# Nanobody variants against the ribosomal silencing factor RsfS

The target was the ribosomal silencing factor RsfS from Clostridia.

Target sequence: METNNENKNILSEPELRFREELKNCVKRIVDAADAKRANDIVAVHVGDKTIITDWFVFMSGTSPIHVKALSDEIEDCAAEMGLPMRRREGYSEGRWIVLDFAGILVHIFHPEEREYYNVERLWMDATTEIIRPEK

Starting nanobody (numbered sequentially along the chain): QVQLVESGGGLVQAGGSLRLSCAASGFTVRNLLINWFRRAPGKEREFVAAIYGPFDLRFYTDSVQGRFTISRDHAKNTVSLQMNSLRPEDTAVYYCAALVSLDGSFKRYWGQGTRVTVSA

In silico complex, binder last:
């Protein structure tokens, strides 16, 4: 049965469904991080400009222990969603953790590393959509 | 001025190996997204491999997974593509590309390409 495909980005119906499902996963990660009191949470869509991921999620913890706790919470959240983790880097130091969930790359920073490296600025000009926690 | 220069291409028999190099100037390759693409005769450019971020996350197209390895050398400011178990279908011009933010402007820069020919 044919459906109305008025996608402004010229996406097929299966592609639209996948993009919406992935965006819902991102929202749940943002909410989980917010509930665990991460600071400065922002998710940005870059999938139209690069092949390595569809979404980046950036956030800060307050300490290495908190950064690790955020990583643990996000990993648990992703497991509940059936979203497999391909890679985890930087966990032991707890200063800059990267979680790779196939289509979602999560960056969890200690504030000093976030300020110094400013990695998210690299991606802002490629951004087509932004998600932040609700107030 | 941003520049990328590829080298290391050549003629090799199937099953052989080549190592491509991409020398960068005008920016440092540290922490950036650096890609290899290739263009086979009569075809469009296709993604081959990428290296990203502080932990050198590596990404590969399915047809090269397990055979090709992307790496970077911060001291030489280069990115390399080690190509093992080469097949005739790997024949292409290989391009290095970088996504660079200069003055808040996000741009993709391309090298001139290096030719790889894999004979039976």
């Amino acid at each position: 049965m044919e459906t109305n495909n008025e996608n402004k980005n010229i996406l097929s119906e299966p592609e639209l469904r996948f993009r919406e499902e992935l965006k819902n996963c991102v929202k749940r990660i943002v909410d989980a991080a917010d509930a665990k009191r991460a600071n400065d949470i922002v998710a940005v869509h870059v999938g139209d400009k690069t092949i390595i991921t569809d979404w980046f999620v950036f956030m800060s913890g307050t300490s290495p222990i908190h950064v690790k706790a955020l990583s643990d919470e996000i990993e648990d959240c992703a497991a509940e969603m059936g979203l497999p983790m391909r890679r985890r880097e930087g966990y032991s130091e707890g200063r800059w953790i990267v979680l790779d969930f196939a289509g979602i790359l999560v960056h969890i920073f200690h504030p000093e590393e976030r300020e110094y490296y400013n990695v998210e600025r690299l991606w802002m000009d490629a951004t087509t959509e932004i998600i932040r926690p609700e107030k | 001025q941003v520049q990328l220069v590829e080298s290391g291409g050549g003629l090799v028999q199937a099953g052989g190996s080549l190592r491509l190099s991409c020398a960068a100037s005008g920016f440092t390759v540290r922490n950036l997204l650096i890609n290899w693409f290739r263009r086979a005769p009569g075809k469009e450019r296709e993604f081959v491999a990428a290296i990203y971020g502080p932990f050198d996350l590596r990404f590969y197209t399915d047809s090269v997974q397990g055979r090709f390895t992307i790496s970077r050398d911060h001291a030489k400011n280069t990115v390399s593509l080690q190509m093992n178990s080469l097949r005739p279908e790997d024949t292409a011009v290989y391009y290095c590309a970088a996504l660079v933010s200069l003055d808040g402007s996000f741009k993709r820069y391309w090298g001139q390409g290096t030719r790889v020919t894999v004979s039976a």

Every structure and every effect on binding described here was inferred by computation, and none was measured.

## Mutant 1: Y52I+F106M

The predicted effect of Y52I+F106M was weaker binding than for the starting design, which remained the baseline. The binder's Y52, in CDR2, had rested against target I52, F56, L105, H107 and W123, with hydrogen bonds to H107 and W123. In CDR3, F106 had lain against target L122 and D125.

The mutant could not be placed reliably on RsfS. Isoleucine has neither a ring nor a hydroxyl, so it probably suited that partly aromatic site poorly, although the methionine may have shared the blame.

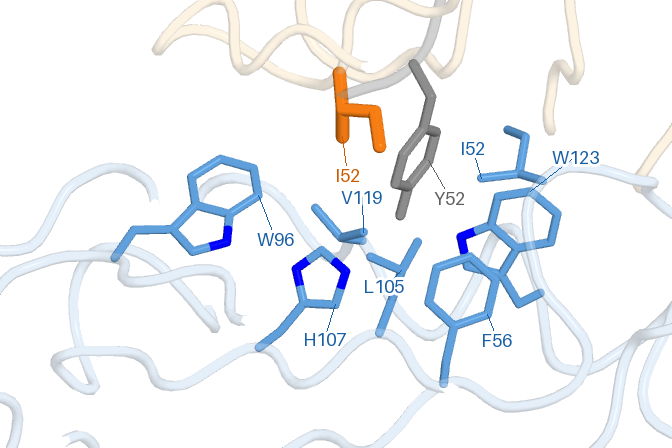
Y52I near target I52, F56, H107 and W123, with the old side chain in gray, the new one in orange and target residues in blue. Only one of the repeated predictions is pictured each time, with dashes for its possible hydrogen bonds; some don't hold up in repeat predictions, and the text doesn't count them.

## Mutant 2: N31I+P54Q

Against the target, the N31I+P54Q form was predicted to perform worse than the baseline. The binder's N31, in CDR1, had only grazed target Y117, while P54 in CDR2 had sat against target W96.

No dependable binding geometry emerged for the mutant. Proline stacks well on tryptophan and restricts the backbone, so a flexible, polar glutamine may have loosened both the contact and the loop. Its effect could not be separated from that of N31I.

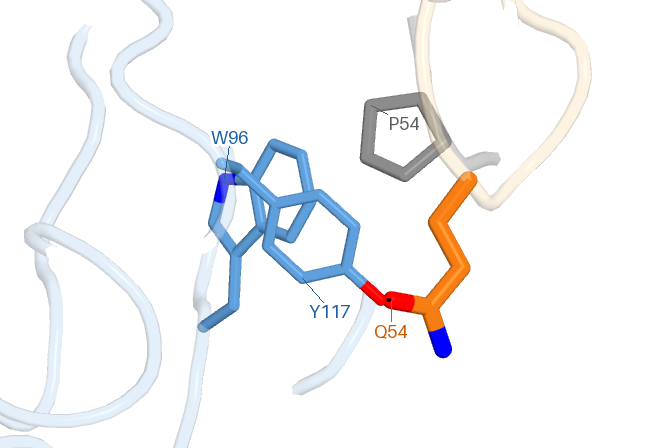
P54Q, shown with target W96 and Y117.

## Mutant 3: G104N+F106W

With G104N+F106W in place, modelled binding was weaker than for the baseline. Both edits were in CDR3, where G104 had brushed target R121 and F106 had leaned on the target's helical residues L122 and D125.

The mutant's position was too uncertain to assign new contacts. Tryptophan may have been too bulky for that surface, or the loop may have needed the backbone freedom of glycine.

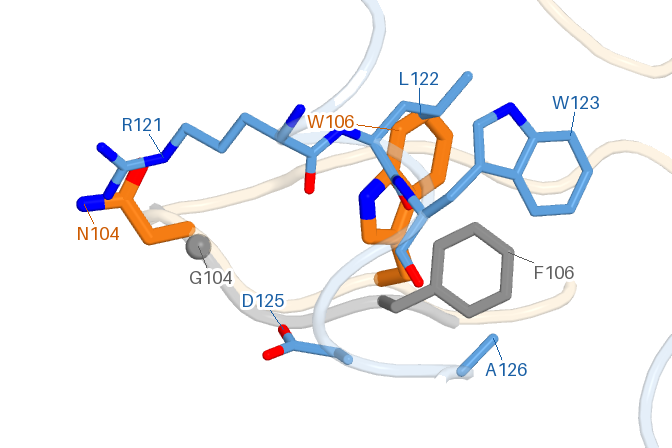
G104N+F106W laid onto the baseline's pose, beside target R121, L122, W123, D125 and A126.

## Mutant 4: N31G+F59W

If tested, N31G+F59W was expected to come out far ahead of the baseline. In CDR2, F59 had contacted target I52, and the larger W59 kept that contact while reaching target L105 on a strand. Binder position 31 stayed peripheral, trading a faint touch on target Y117 for one on V119.

Elsewhere, binder Y52 gained contact with target V119, binder S101 formed a hydrogen bond to target D125, and binder F106 reached target K49. Fuller coverage of a hydrophobic patch by the indole was a plausible cause, though the glycine may also have helped the loops settle. Both edits were carried forward in the new baseline.

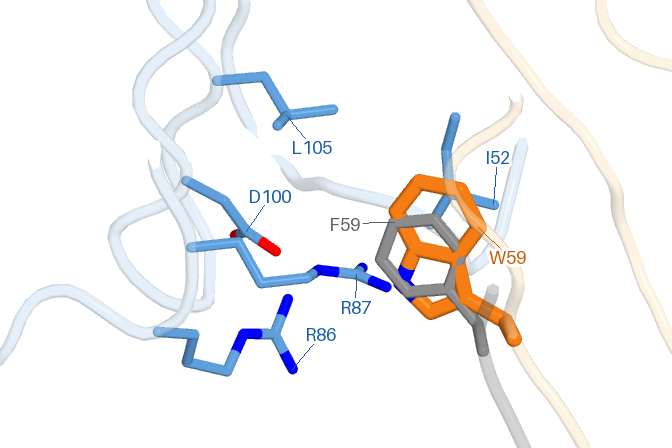
F59W among target I52, R86, R87, D100 and L105.

## Mutant 5: R58K+L99F

The predicted effect of R58K+L99F was much weaker binding than the baseline's. In CDR2, K58 kept the hydrogen bond that R58 had made to target R87, unsurprisingly for a backbone interaction. In CDR3, L99 had touched target L122 and W123, but F99 retained only L122, and binder F106 lost its contact with target K49.

The rigid ring at position 99 may have fitted badly and shifted CDR3, although a cost from the lysine could not be excluded.

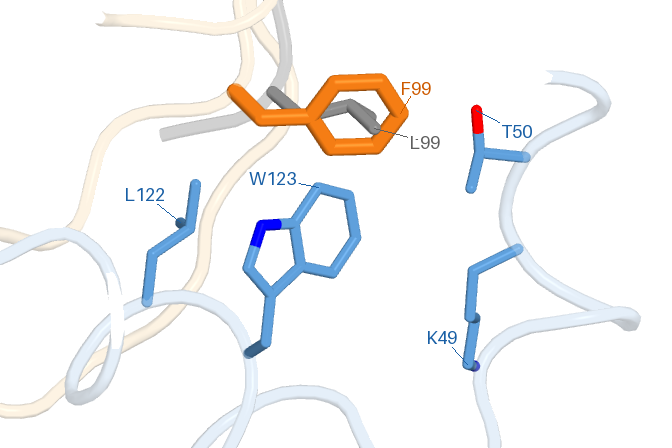
L99F beside target K49, T50, L122 and W123.

## Mutant 6: P54V+F106L

The P54V+F106L form performed far worse than the baseline in the prediction. Binder P54 had met target W96, and binder F106 had spread across target K49, L122, D125 and A126.

There was no trustworthy complex from which to read new contacts. Both replacements were hydrophobic, which suggested that a greasy side chain alone was not enough at one or both sites. The shape of the proline or phenyl ring probably mattered too.

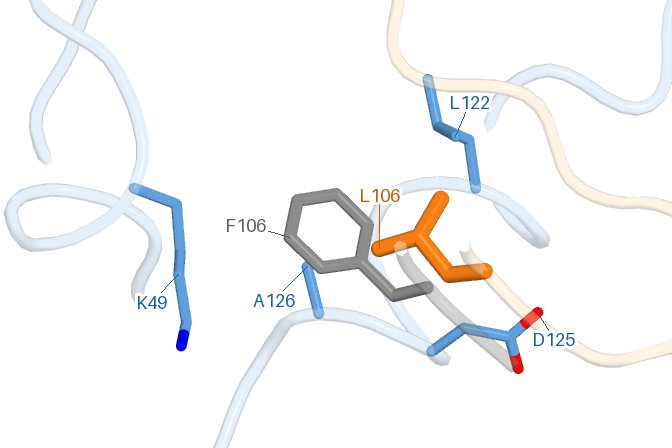
F106L, shown with target K49, L122, D125 and A126.

## Mutant 7: L33S+S101Y

With L33S+S101Y in place, binding was computed to be much weaker than for the baseline. L33 in CDR1 had bridged target I52 and W123. S101 in CDR3 had tucked against target L122 and D125, hydrogen bonding to the aspartate.

The mutant found no convincing placement. Serine at position 33 would leave hydrophobic surface uncovered, while tyrosine at 101 would hold its hydroxyl much farther from the backbone than serine did. Either could have accounted for the loss.

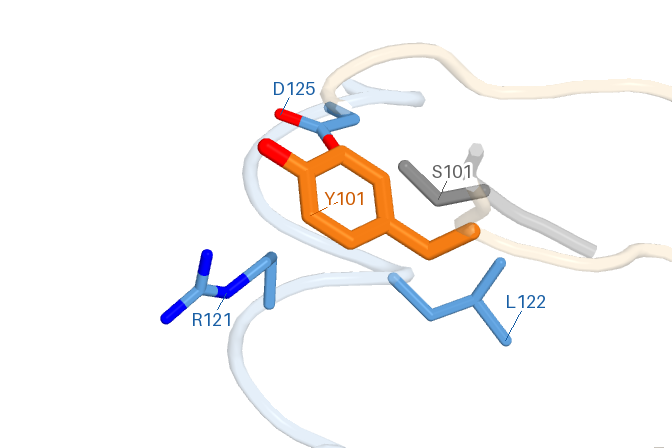
S101Y laid onto the baseline's pose, near target R121, L122 and D125.

## Mutant 8: L57R+R58L

In a test, L57R+R58L would be expected to fall far behind the baseline. These CDR2 neighbours had both engaged R87 on a target strand, L57 through packing and R58 through a backbone hydrogen bond.

How the mutant would sit remained unresolved. The swap preserved net charge but moved an arginine into the position that had lain against target R87, so local repulsion was a reasonable suspicion.

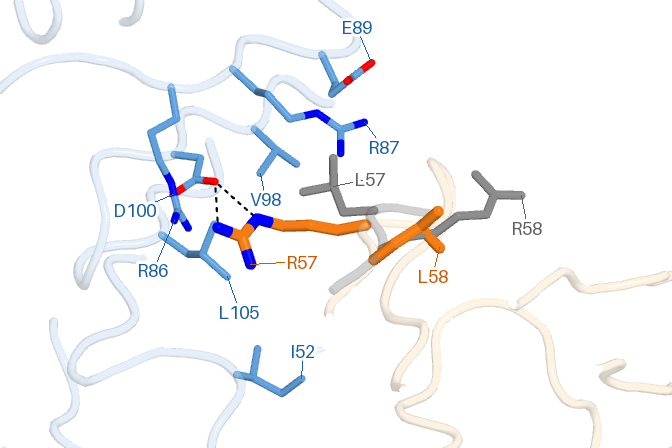
L57R+R58L with target residues including R86, R87, E89 and D100.

## Mutant 9: G104Y+F106R

The expected result of G104Y+F106R was a large drop in binding from the baseline. Binder G104 had only skimmed target D125, whereas binder F106 had covered target K49, L122, D125 and A126.

The modelling gave no reliable arrangement for the new side chains. Arginine might in principle have paired with target D125, but it also put a charge where a ring had met a leucine and a lysine. Replacing the glycine may have strained the loop as well.

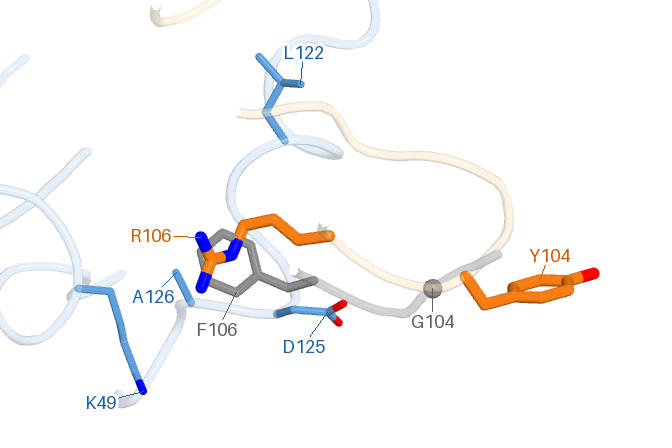
G104Y+F106R near target K49, L122, D125 and A126.

## Mutant 10: L32V+S101Y

Against RsfS, the L32V+S101Y form was predicted to do much worse than the baseline. L32 in CDR1 had made only marginal contact with target L122, while binder S101 had fitted against target L122 and hydrogen bonded to D125.

The bound orientation was again uncertain. S101Y had now fared badly alongside two different edits, which pointed to limited room at position 101, although neither mutant isolated it.

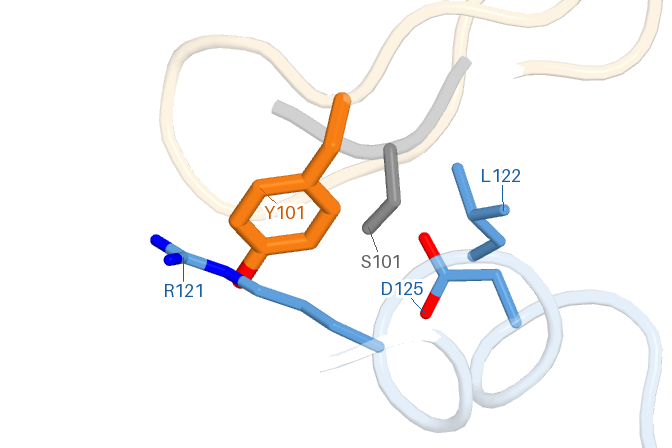
S101Y beside target R121, L122 and D125.

## Mutant 11: P54M+F55Y

With P54M+F55Y in place, predicted binding was weaker than for the baseline. In CDR2, M54 still met target W96, as the proline had. Binder Y55 kept the phenylalanine's contacts with target E89, G90, W96 and V98, and added a hydrogen bond to the backbone of W96.

The contacts therefore did not explain the decline. Losing the stiffness of proline, or partly burying a hydroxyl, may have cost more than the new bond returned.

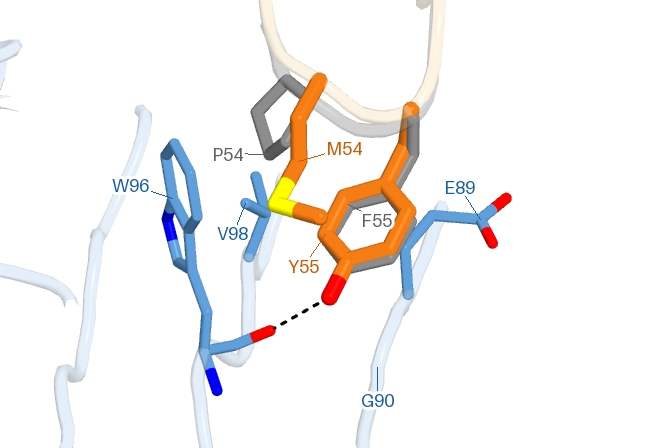
P54M+F55Y with target E89, G90, W96 and V98.

## Mutant 12: L57F+G104Y

L57F+G104Y was expected to trail the baseline by a wide margin if tested. Binder L57 had leaned only on target R87, whereas F57 also reached target E89, V98, D100 and L105. Binder Y104, like the glycine before it, hardly met target D125.

The wider contact did not account for the result. The phenyl ring may have screened the target's carboxylates from water, or G104Y, also present in mutant 9, may have distorted CDR3.

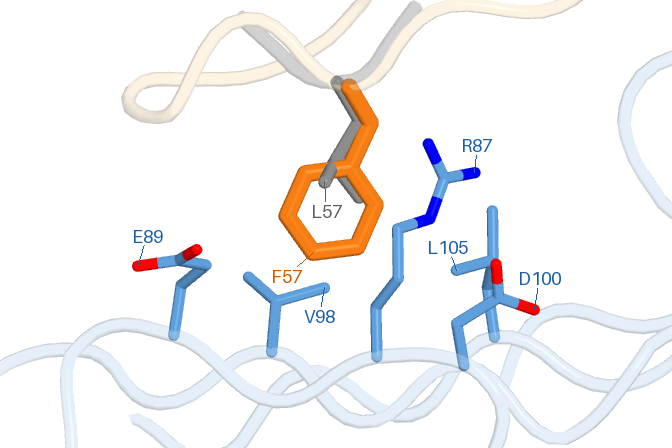
L57F among target R87, E89, V98, D100 and L105.

## Mutant 13: L99D+V100L

L99D+V100L was predicted to give stronger binding than the baseline's. In CDR3, L99 had rested on target L122 and W123, while D99 made only light contact with target K49, T50 and L122. Binder position 100 just grazed target L122, whether valine or leucine. Binder F106 gained contact with target W123, and binder Y52 lost its packing against target L105 and V119.

These contacts offered no clear explanation. Aspartate may have been attracted to target K49, or the pair may have reshaped CDR3 so that F106 took over the contact with target W123. Neither edit could be credited alone, and both were carried forward in the new baseline.

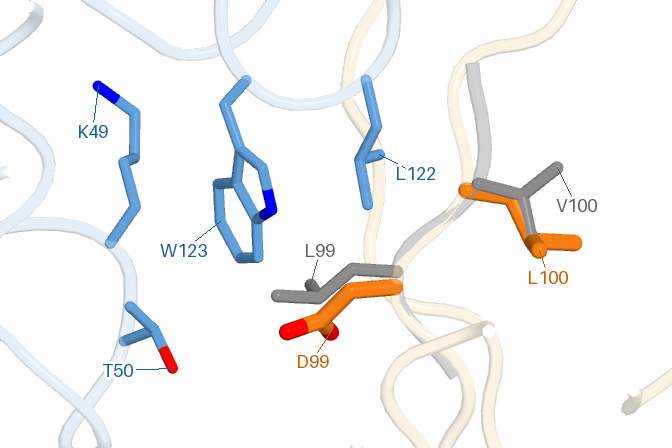
L99D+V100L near target K49, T50, L122 and W123.

## Mutant 14: W59A+S105T

Against the target, the W59A+S105T form was computed to perform far worse than the baseline. By this point binder W59 lay against target I51, I52, R87 and L105 and hydrogen bonded to the backbone of I52. S105 in CDR3 had merely brushed target D125.

No credible complex was obtained. Alanine could replace neither the indole's broad surface nor its hydrogen bond donor, making it a likelier cause than the mild change to threonine.

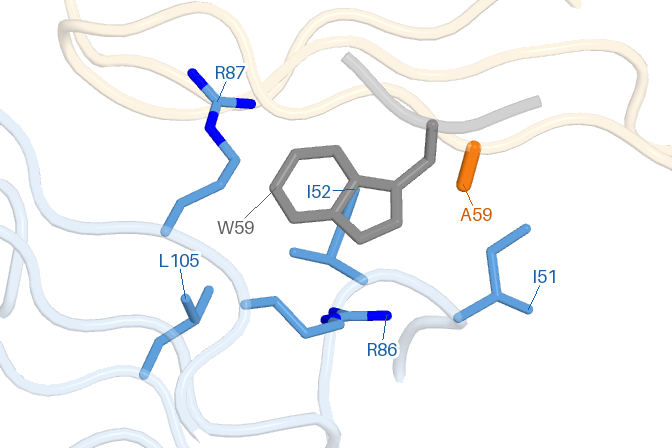
W59A, shown with target I51, I52, R86, R87 and L105.

## Mutant 15: Y52I+R58E

With Y52I+R58E in place, binding was predicted to be much weaker than for the baseline. Binder Y52 had nestled among target I52, F56, H107 and W123, hydrogen bonding to the last two. Binder R58 had made its backbone bond to target R87.

The mutant could not be positioned with any certainty. Glutamate could in principle keep a backbone bond, so suspicion fell mainly on losing the tyrosine, as in mutant 1, though the charge reversal may have contributed.

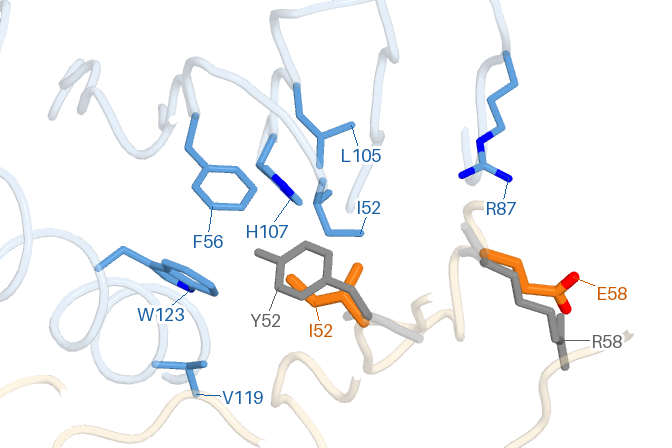
Y52I+R58E with target residues including I52, F56, R87, H107 and W123.

## Mutant 16: Y52V+W59D

Put to a test, Y52V+W59D would be expected to finish far behind the baseline. Binder Y52 and W59 had both pressed on target I52, with the tyrosine hydrogen bonding to target H107 and W123 and the tryptophan to the target backbone.

The prediction settled on no clear binding mode. Removing both rings probably stripped out much of the interface's core, and aspartate would have brought a charge to the target's nonpolar I51, I52 and L105.

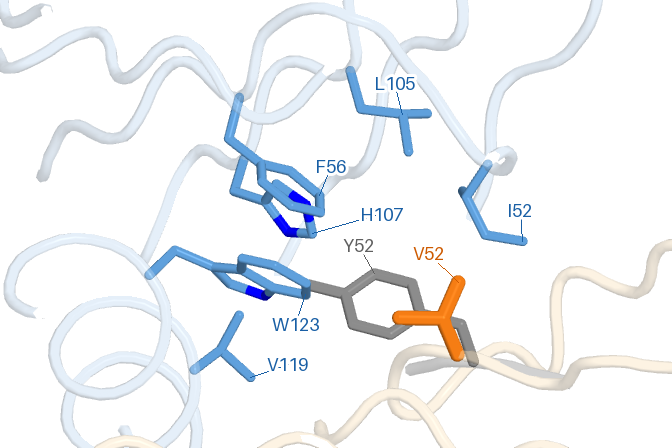
Y52V among target I52, F56, L105, H107, V119 and W123.

## Mutant 17: F55G+W59F

The modelled effect of F55G+W59F was a large loss of binding relative to the baseline. Binder F55 had covered target E89, G90, W96 and V98, but glycine left only a slight touch on E89. Binder F59 held on to target I52 while giving up the tryptophan's hydrogen bond and its contacts with target I51, R87 and L105.

Nearby, binder Y52 lost its packing on target W123 and picked up L105, and binder L57 reached target E89. Those adjustments apparently could not make up for the reduced aromatic surface at the two edited sites.

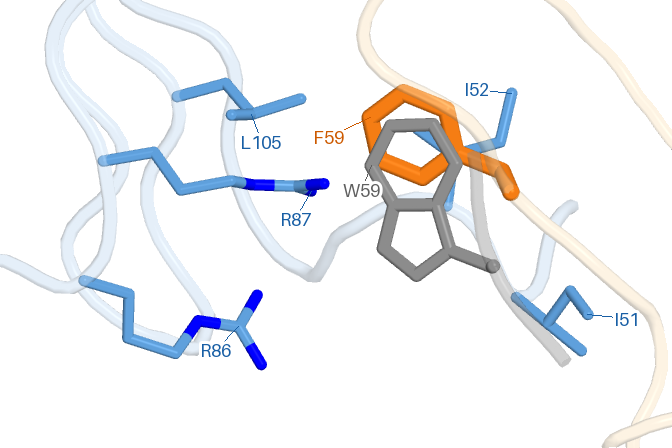
W59F beside target I51, I52, R86, R87 and L105.

## Mutant 18: L33W+Y52F

The L33W+Y52F form was predicted to fare far worse against RsfS than the baseline. Binder L33 and Y52 had both contacted target I52 and W123, and the tyrosine had also met target F56 and H107.

The new contacts could not be established with confidence. Phenylalanine kept the ring but lacked the hydroxyl for bonding to target H107 and W123, and tryptophan at position 33 may have crowded the same site. The two effects could not be told apart.

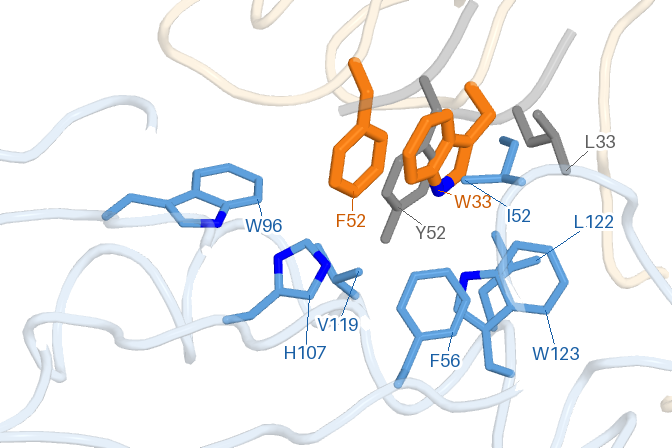
L33W+Y52F with target residues including I52, F56, H107 and W123.

## The best design and what the predictions favored

The best design overall was mutant 13, which carried N31G+F59W+L99D+V100L. Its predicted binding was far better than that of the starting design, and its interface was modelled with moderate confidence.

Final sequence: QVQLVESGGGLVQAGGSLRLSCAASGFTVRGLLINWFRRAPGKEREFVAAIYGPFDLRWYTDSVQGRFTISRDHAKNTVSLQMNSLRPEDTAVYYCAADLSLDGSFKRYWGQGTRVTVSA

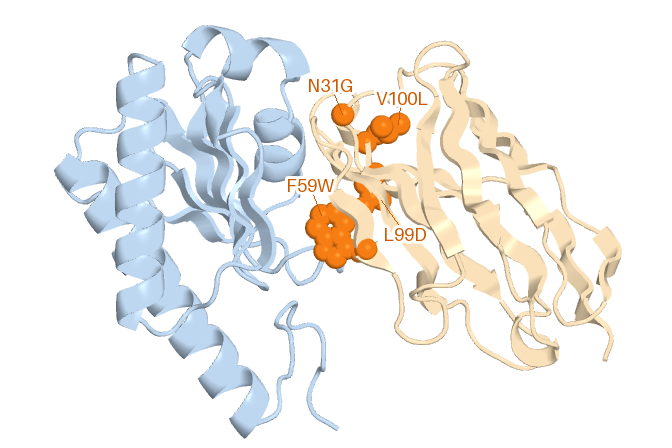
The whole final complex, with the target in pale blue, the binder in pale orange and the side chains that differ from the start as orange spheres.

The predictions favored an aromatic CDR2 gathered around target I52 and the nearby strands. That meant tyrosine at binder position 52, hydrogen bonding to target H107 and W123, and tryptophan at 59, spanning target I51, I52, R87 and L105. Binder P54 and F55 covered the region around target W96, while binder L57 and the backbone bond at R58 engaged target R87.

Around this core, the favored binder kept a medium-sized hydrophobic residue, L33, against target I52 and W123. Along the target's helical surface, it used a small hydrogen bonding residue, S101, at target D125 and a phenyl ring, F106, over target L122, W123 and A126. Binder R30, F47 and R108 met target Y117, I51 and the K49 backbone respectively, but were never varied. Binder G31, D99 and L100 made little direct contact, and their separate contributions remained unknown.

The predictions argued against shrinking the aromatics at binder positions 52, 55 and 59, replacing P54 or F106, and putting bulky rings at 33, 57, 99, 101 or 104. Because the edits came in pairs, these warnings were firmest where a position recurred with different partners. An extra hydrogen bond or a wider contact patch did not by itself ensure better predicted binding.